The target was the high frequency lysogenization protein HflD homolog from Haemophilus influenzae.

Target sequence: MKNYHDIVLALAGVCQSAKLVHQLATESRADSETFLTALNSLFITQPQRIEDVFGGEVRHLKLGLETLIHQLNAQGDQNLTRYWLSLLALEGKLSKNSDAKQTLGNRISRLKEQEIHYARDSETMLSIMANIYSDIISPLGKKIHILGSPDYLRQELVQNKIRAVLLAGIRSAVLWKQMGGTKWQILFFRRKLLATAKQIYSSIY

Starting nanobody, numbered sequentially along its chain: QLQLVESGGGLVQAGGSMRLSCAASRNINSYFVGWHRQAPGKQRELVAKIDNEESEVADSVKGRFTISRDNTKNTVYLQMNSLKVEDTAVYYCAAVAWYQLLYYWGQGTQVTVSS

The two are predicted to dock like this:
């Protein structure tokens, strides 16, 4: 029996990371509150409820829910579609690689130890998050091709922010699978996903 | 552009067997492939699916239907055994390229199960 509420929230987290990547790649910046929600999700390893991963409130997923609704209606940007579908595919590779999962868990634990010394959105922490993605996640499958401004994409800080957000996207994709999400739901059962997403979105405010 | 052609449908007595084929115009190994059916007045339903990782049939046909593929022939099969009158429907093959969400459908093939 599938809990579509939690499946959709996790999927909105993936779409939110994809949207943040798009903003960073095209504008060199992203919505600050949403960016922090994504980074903070990496530090929530034992949530009581799915909302705890995203700061305890559904409203922190507003951008992700909007993105997901547009994508499920076939109204979204094709590059954005490629980003969140690629994140789900990479999670599939991760779930089948026990060594990668163990290494990822160890690296996340070490990342959490570092927040005593650095703010979660500091350049040092972003670099550590980016290296976790590059070392463990990126080699698992096809590299996600990021399209945007060459001027922004050559900047190391922009690259590190993008990779940190991609790592957060993987965190949400792992959550999505844990909640019972499947690619087949996205391919052939979109109406229920869409209806659930709209219902949750309408409850914000 | 991917083309899918279903074949193997027809009339069969209840309790009988039939194998449907979905021939693709090119390699579909990386596609998500599903067999769907639509009975008169009913909504189309997924009855079997196959991708690189797994294959599965719907609960309503479990133990009776099997999905398989032959990558050398770019063909996906639906083996239907112990057919019932309620299996009467038009059967459609669908393939989806994940990264583009591009859906390809065949024309359908009629399966009629007589008592």
């Amino acid at each position: 029996m599938k809990n579509y509420h939690d499946i959709v929230l996790a999927l909105a987290g993936v779409c939110q990371s994809a949207k943040l990547v798009h903003q960073l790649a095209t504008e060199s910046r992203a919505d600050s509150e949403t960016f922090l929600t994504a980074l903070n999700s990496l530090f929530i390893t034992q949530p009581q409820r799915i909302e705890d991963v995203f700061g305890g409130e559904v409203r922190h997923l507003k951008l992700g829910l909007e993105t997901l609704i547009h994508q499920l209606n076939a109204q979204g940007d094709q590059n954005l579609t490629r980003y969140w579908l690629s994140l789900l595919a990479l999670e599939g590779k991760l779930s089948k690689n026990s060594d990668a999962k163990q290494t990822l868990g160890n690296r996340i634990s070490r990342l959490k130890e570092q927040e005593i010394h650095y703010a979660r959105d500091s350049e040092t922490m972003l670099s550590i998050m980016a290296n976790i993605y590059s070392d463990i996640i990126s080699p698992l499958g096809k590299k996600i091709h990021i399209l945007g401004s060459p001027d922004y994409l050559r900047q190391e800080l922009v690259q590190n922010k993008i990779r940190a957000v991609l790592l957060a996207g993987i965190r949400s994709a792992v959550l999505w699978k844990q909640m019972g999400g499947t690619k087949w739901q996205i391919l052939f059962f979109r109406r229920k996903l869409l209806a659930t997403a709209k219902q949750i979105y309408s409850s914000i405010y | 552009q991917l083309q899918l052609v279903e074949s193997g449908g027809g009339l069969v007595q209840a309790g009988g067997s039939m194998r449907l084929s979905c021939a693709a115009s090119r390699n579909i190994n990386s596609y998500f492939v599903g067999w769907h059916r639509q009975a008169p007045g009913k909504q189309r339903e997924l009855v079997a699916k196959i991708d690189n990782e797994e294959s599965e049939v719907a609960d309503s046909v479990k133990g009776r239907f099997t999905i398989s593929r032959d990558n050398t022939k770019n063909t996906v099969y639906l083996q239907m055994n112990s057919l019932k009158v309620e299996d009467t429907a038009v059967y459609y093959c669908a393939a989806v390229a994940w990264y583009q969400l591009l859906y390809y459908w065949g024309q359908g093939t009629q399966v009629t199960v007589s008592s």

All structures and outcomes here are computed predictions, with no measured affinities behind them.

## Variant 1: position 94

Mutating A to Y at position 94, in the binder's CDR3, gave a variant that ranked far lower than the starting design, which remained the baseline. A94 had rested against target F188. With tyrosine, the complex could not be modelled reliably, suggesting too little room for a ring.

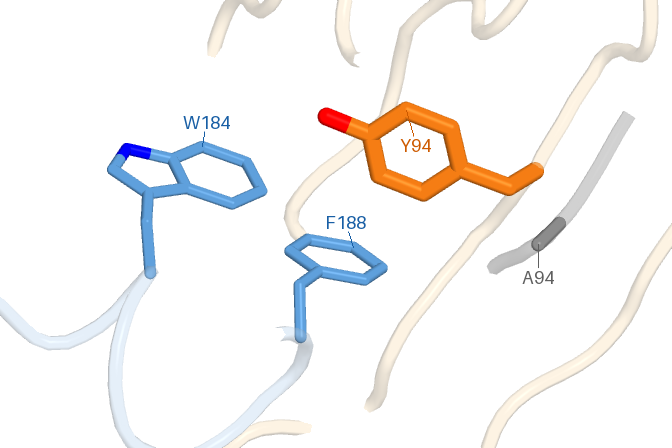
A to Y at position 94 beside target W184 and F188, with the old side chain gray, the new one orange and target residues blue. Here and below, any dashes link polar atoms that lie close in one sampled model; the discussion ignores those that don't recur across predictions.

## Variant 2: positions 54 and 98

With E to V at position 54 and W to I at position 98, predicted affinity was far lower. Binder E54 had made no stable contact, but W98 had hydrogen-bonded to the backbone of target L85 and nestled among L85, L88, K183, I186 and L187. No dependable binding mode emerged. Losing the broad indole ring is the likelier cause, though neither mutation was tested alone.

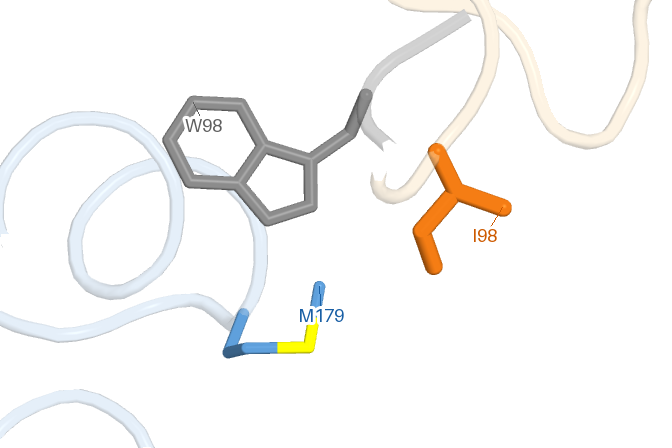
W to I at position 98 with target M179, the old binder superimposed on the new pose.

## Variant 3: positions 32 and 56

The pair F to Y at position 32 and E to D at position 56 ranked higher and became the baseline. In CDR1, Y32 kept phenylalanine's contacts with target K183, W184 and L187, while position 56 stayed unengaged. Binder L46 gained contact with target F188 as binder W105 lost it, and binder D51 met target W184. These shifts do not reveal which mutation helped.

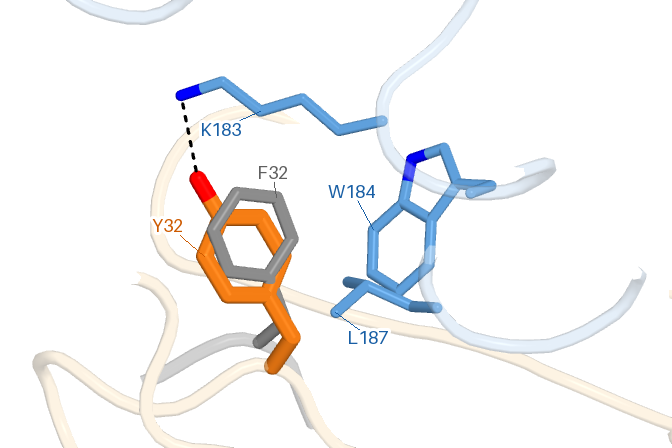
F to Y at position 32, with target K183, W184 and L187.

## Variant 4: positions 33, 51 and 99

Together, V to I at position 33, D to G at position 51 and Y to G at position 99 were expected to reduce affinity. Position 33 remained marginal to the interface. The glycines gave up most of D51's contact with target W184 and Y99's packing against target S86 and A89. New contacts elsewhere, including a hydrogen bond from binder Q43 to target R191, apparently did not compensate.

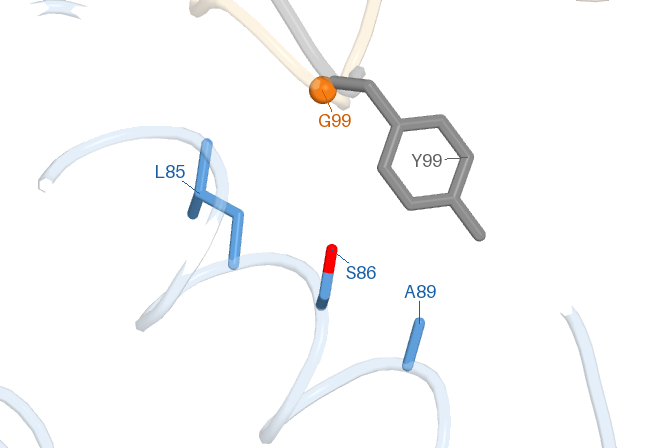
Y to G at position 99, with target L85, S86 and A89.

## Variant 5: positions 30 and 51

Combining S to N at position 30 with D to Y at position 51 lowered predicted affinity. Position 30 stayed unengaged, and Y51 lay against target W184 as aspartate had. Binder Q43 gained a hydrogen bond to target R191, but binder E53 lost its salt bridge to target K96, possibly the costlier change.

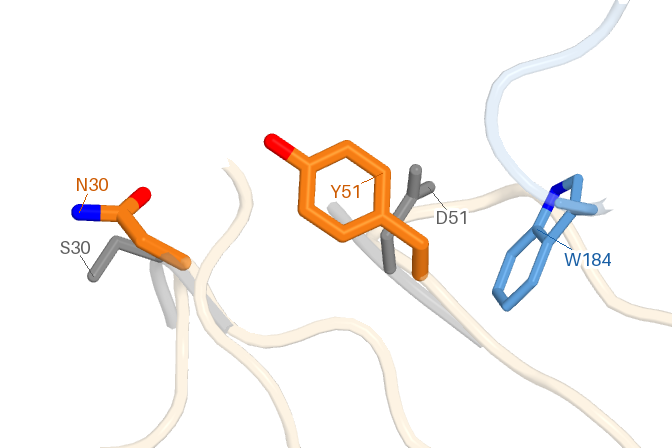
D to Y at position 51 and S to N at position 30, with target W184.

## Variant 6: positions 33 and 103

A variant with V to I at position 33 and Y to E at position 103 probably ranked lower and was not kept. I33, like valine, only grazed target W184 and F188. Position 103 exchanged packing against target L187 and F188, and a hydrogen bond to the L187 backbone, for a salt bridge with R190. Binder L101 gained contacts with target I186 and R190, while binder Y99 left target A89. The new polar pairing may not quite have repaid the loss of the ring.

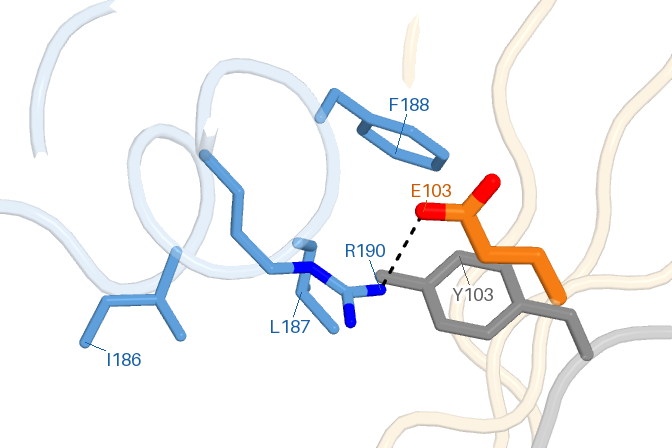
Y to E at position 103, with target I186, L187, F188 and R190.

## Variant 7: positions 33, 100 and 103

Predicted affinity was slightly higher with V to I at position 33, Q to S at position 100 and Y to E at position 103, and all three entered the baseline. Target R190 again formed a salt bridge with binder E103 and a hydrogen bond with the backbone of binder L101. Only S100 distinguished this variant from the previous one, so it seems to have tipped the balance. It brushed target Q78 and T81 where glutamine had no stable partner, but such faint contacts explain little.

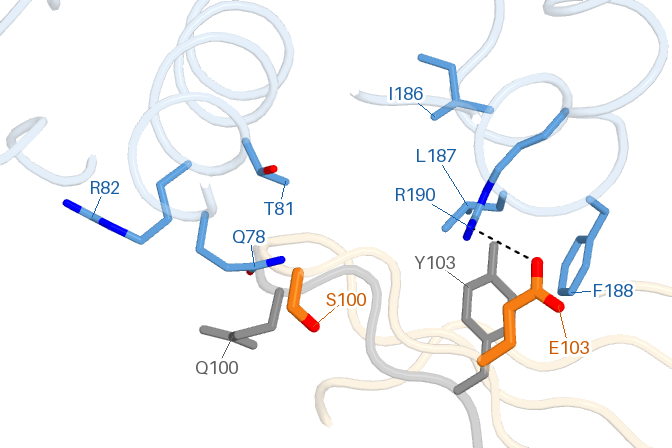
Y to E at position 103 and Q to S at position 100, with target Q78, T81, L187, F188 and R190 among the residues drawn.

## Variant 8: positions 32 and 51

Pairing Y to F at position 32 with D to R at position 51 was expected to reduce affinity sharply. The binder could not be placed with confidence. In the baseline, its D51 lay against target W184 and now formed a salt bridge with K183, which arginine would plausibly repel. F32 had been compatible with the starting interface, so suspicion falls mainly on the charge reversal.

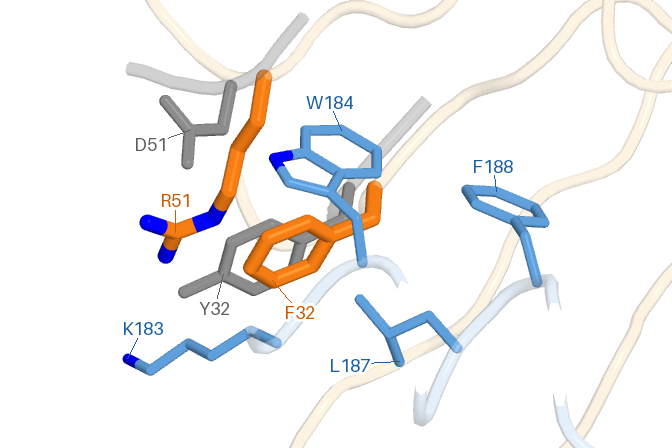
Y to F at position 32 and D to R at position 51, with target K183, W184, L187 and F188.

## Variant 9: positions 34 and 94

The combination of G to F at position 34 and A to M at position 94 ranked far lower. Both small residues had lightly touched target F188, and their replacements yielded no reliable complex. As with tyrosine at 94, added bulk may have filled the space the target's ring needed.

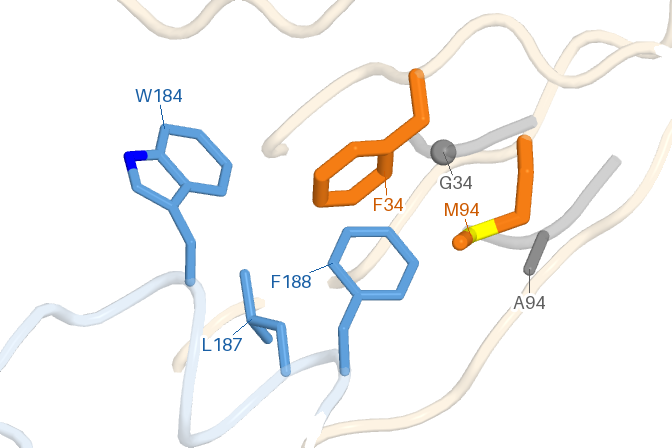
G to F at position 34 and A to M at position 94, with target W184, L187 and F188.

## Variant 10: positions 50 and 96

Predicted affinity was lower after I to F at position 50 and V to I at position 96. Position 50 still skimmed target W184, and 96 still met target L187 and F188. However, binder E54 lost a hydrogen bond to target W184, and binder E103 lost packing against target R190. The larger side chains may have nudged the fit out of register.

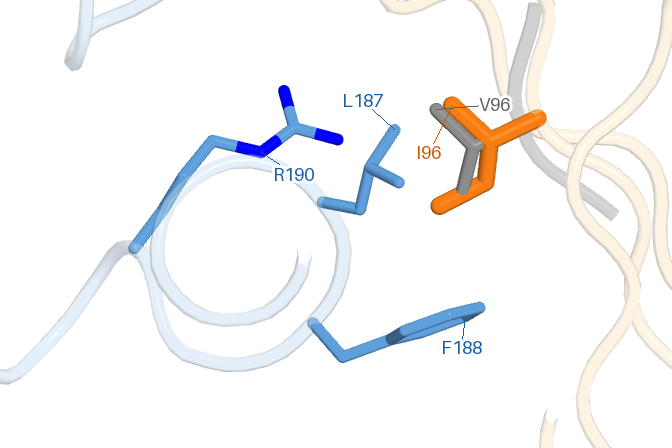
V to I at position 96, with target L187, F188 and R190.

## Variant 11: position 102

On its own, L to R at position 102 was expected to enhance affinity, and it joined the baseline. Neither residue held a lasting contact with the target, so the interface does not explain the gain. A charged side chain may simply suit this part of CDR3 if it faces solvent.

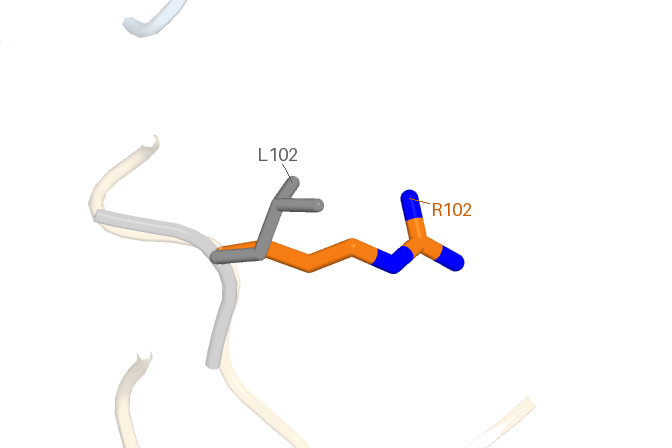
L to R at position 102, with no target residue near enough to draw.

## Variant 12: position 101

Changing L to Y at position 101 left predicted affinity far lower. Leucine had fitted against target L85 and I186, whereas tyrosine gave no trustworthy placement. This aliphatic patch may not accommodate a longer, rigid side chain with a polar tip.

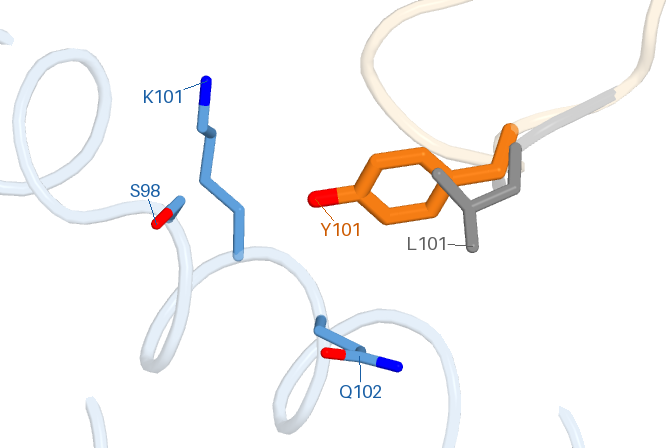
L to Y at position 101 with target S98, K101 and Q102, the old binder superimposed on the new pose.

## Variant 13: positions 49 and 51

With K to V at position 49 and D to W at position 51, the design ranked far lower. Both original CDR2 residues had leaned on target W184, and D51 had also paired with target K183. The new arrangement was too uncertain to interpret, but shortening one side chain and replacing the acid with a bulky ring probably disrupted this patch.

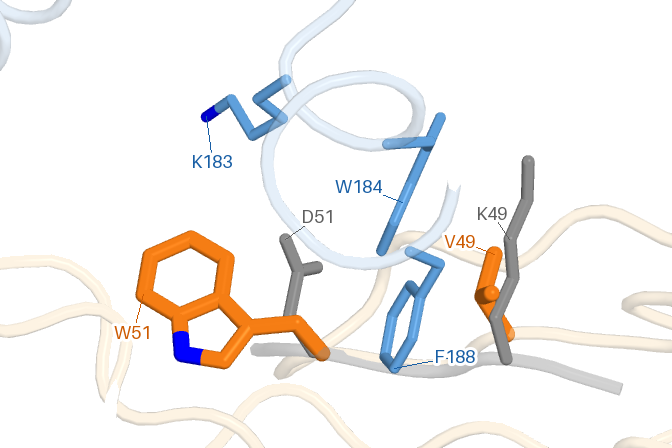
K to V at position 49 and D to W at position 51, with target K183, W184 and F188.

## Variant 14: positions 51, 99 and 102

The mutations D to G at position 51, Y to K at position 99 and R to N at position 102 jointly lowered predicted affinity. Salt bridges from binder positions 51, 53 and 54 to target K183 and K96 disappeared. Y99 had sat against target L85 and S86, but lysine only grazed T81 and L85. Position 102 remained unengaged. Gains by binder Y32 and K49 were apparently insufficient.

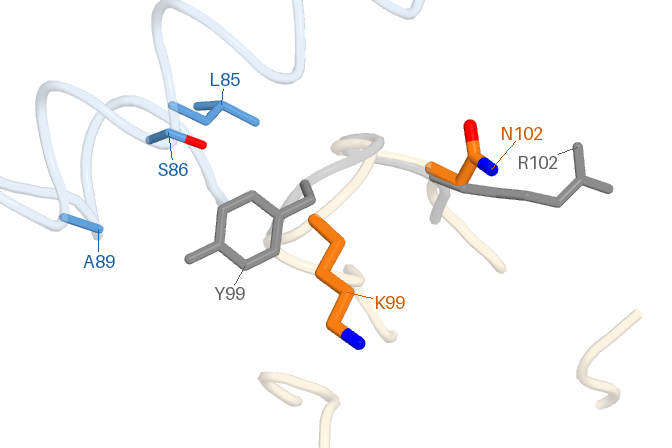
Y to K at position 99 and R to N at position 102, with target L85, S86 and A89.

## Variant 15: positions 51, 55 and 99

A variant carrying D to G at position 51, S to A at position 55 and Y to S at position 99 ranked lower. Position 55 had no stable partner before or after. Glycine removed a salt bridge to target K183, serine scarcely reached target T81 and L85, and binder E53 parted from target K96. Because every mutation at 99 came with glycine at 51, their costs could not be separated.

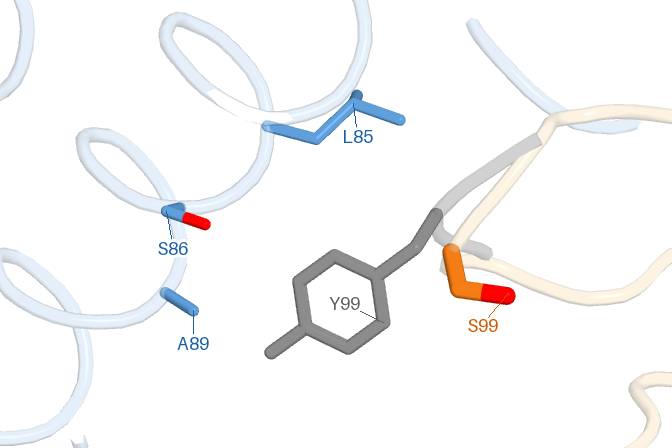
Y to S at position 99, with target L85, S86 and A89.

## What the predictions favor

Variant 11 was the best design, carrying Y32, I33, D56, S100, R102 and E103. It ranked far higher than the start, with an interface modelled at moderate confidence.

Final sequence: QLQLVESGGGLVQAGGSMRLSCAASRNINSYYIGWHRQAPGKQRELVAKIDNEESDVADSVKGRFTISRDNTKNTVYLQMNSLKVEDTAVYYCAAVAWYSLREYWGQGTQVTVSS

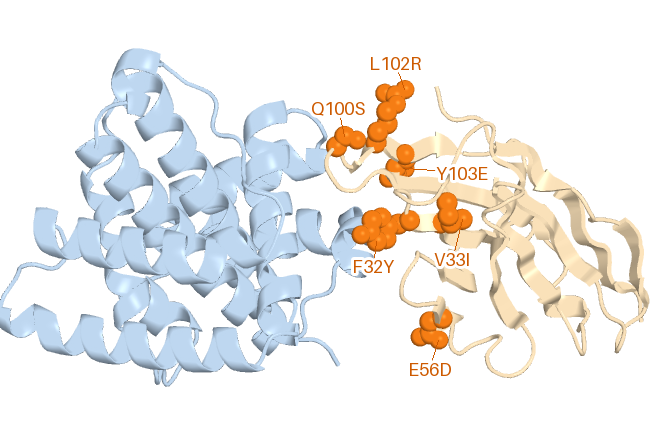
The final complex, with the target pale blue, the binder pale orange and side chains that differ from the start as orange spheres.

The predictions favor covering the target's helical hydrophobic surface, especially L85, W184, I186, L187 and F188. On the binder, that means a broad tryptophan at 98, aromatic rings at 32 and probably 99, and modest aliphatic side chains at 96 and 101. Framework H36 and L46 help enclose target F188, while binder K49 lies against target W184.

Around this core, they favor acids facing the target's basic residues: binder D51 and E54 opposite K183, and binder E53 opposite K96. Binder E103 pairs with target R190, although it came out ahead only alongside S100. Arginine is preferred to leucine at 102, without an evident partner.

The predictions disfavor added bulk at binder positions 94 and 101, and possibly 34, 50 and 96. Every variant that replaced D51, W98 or Y99 also ranked lower, always with other mutations present, so these residues are best retained.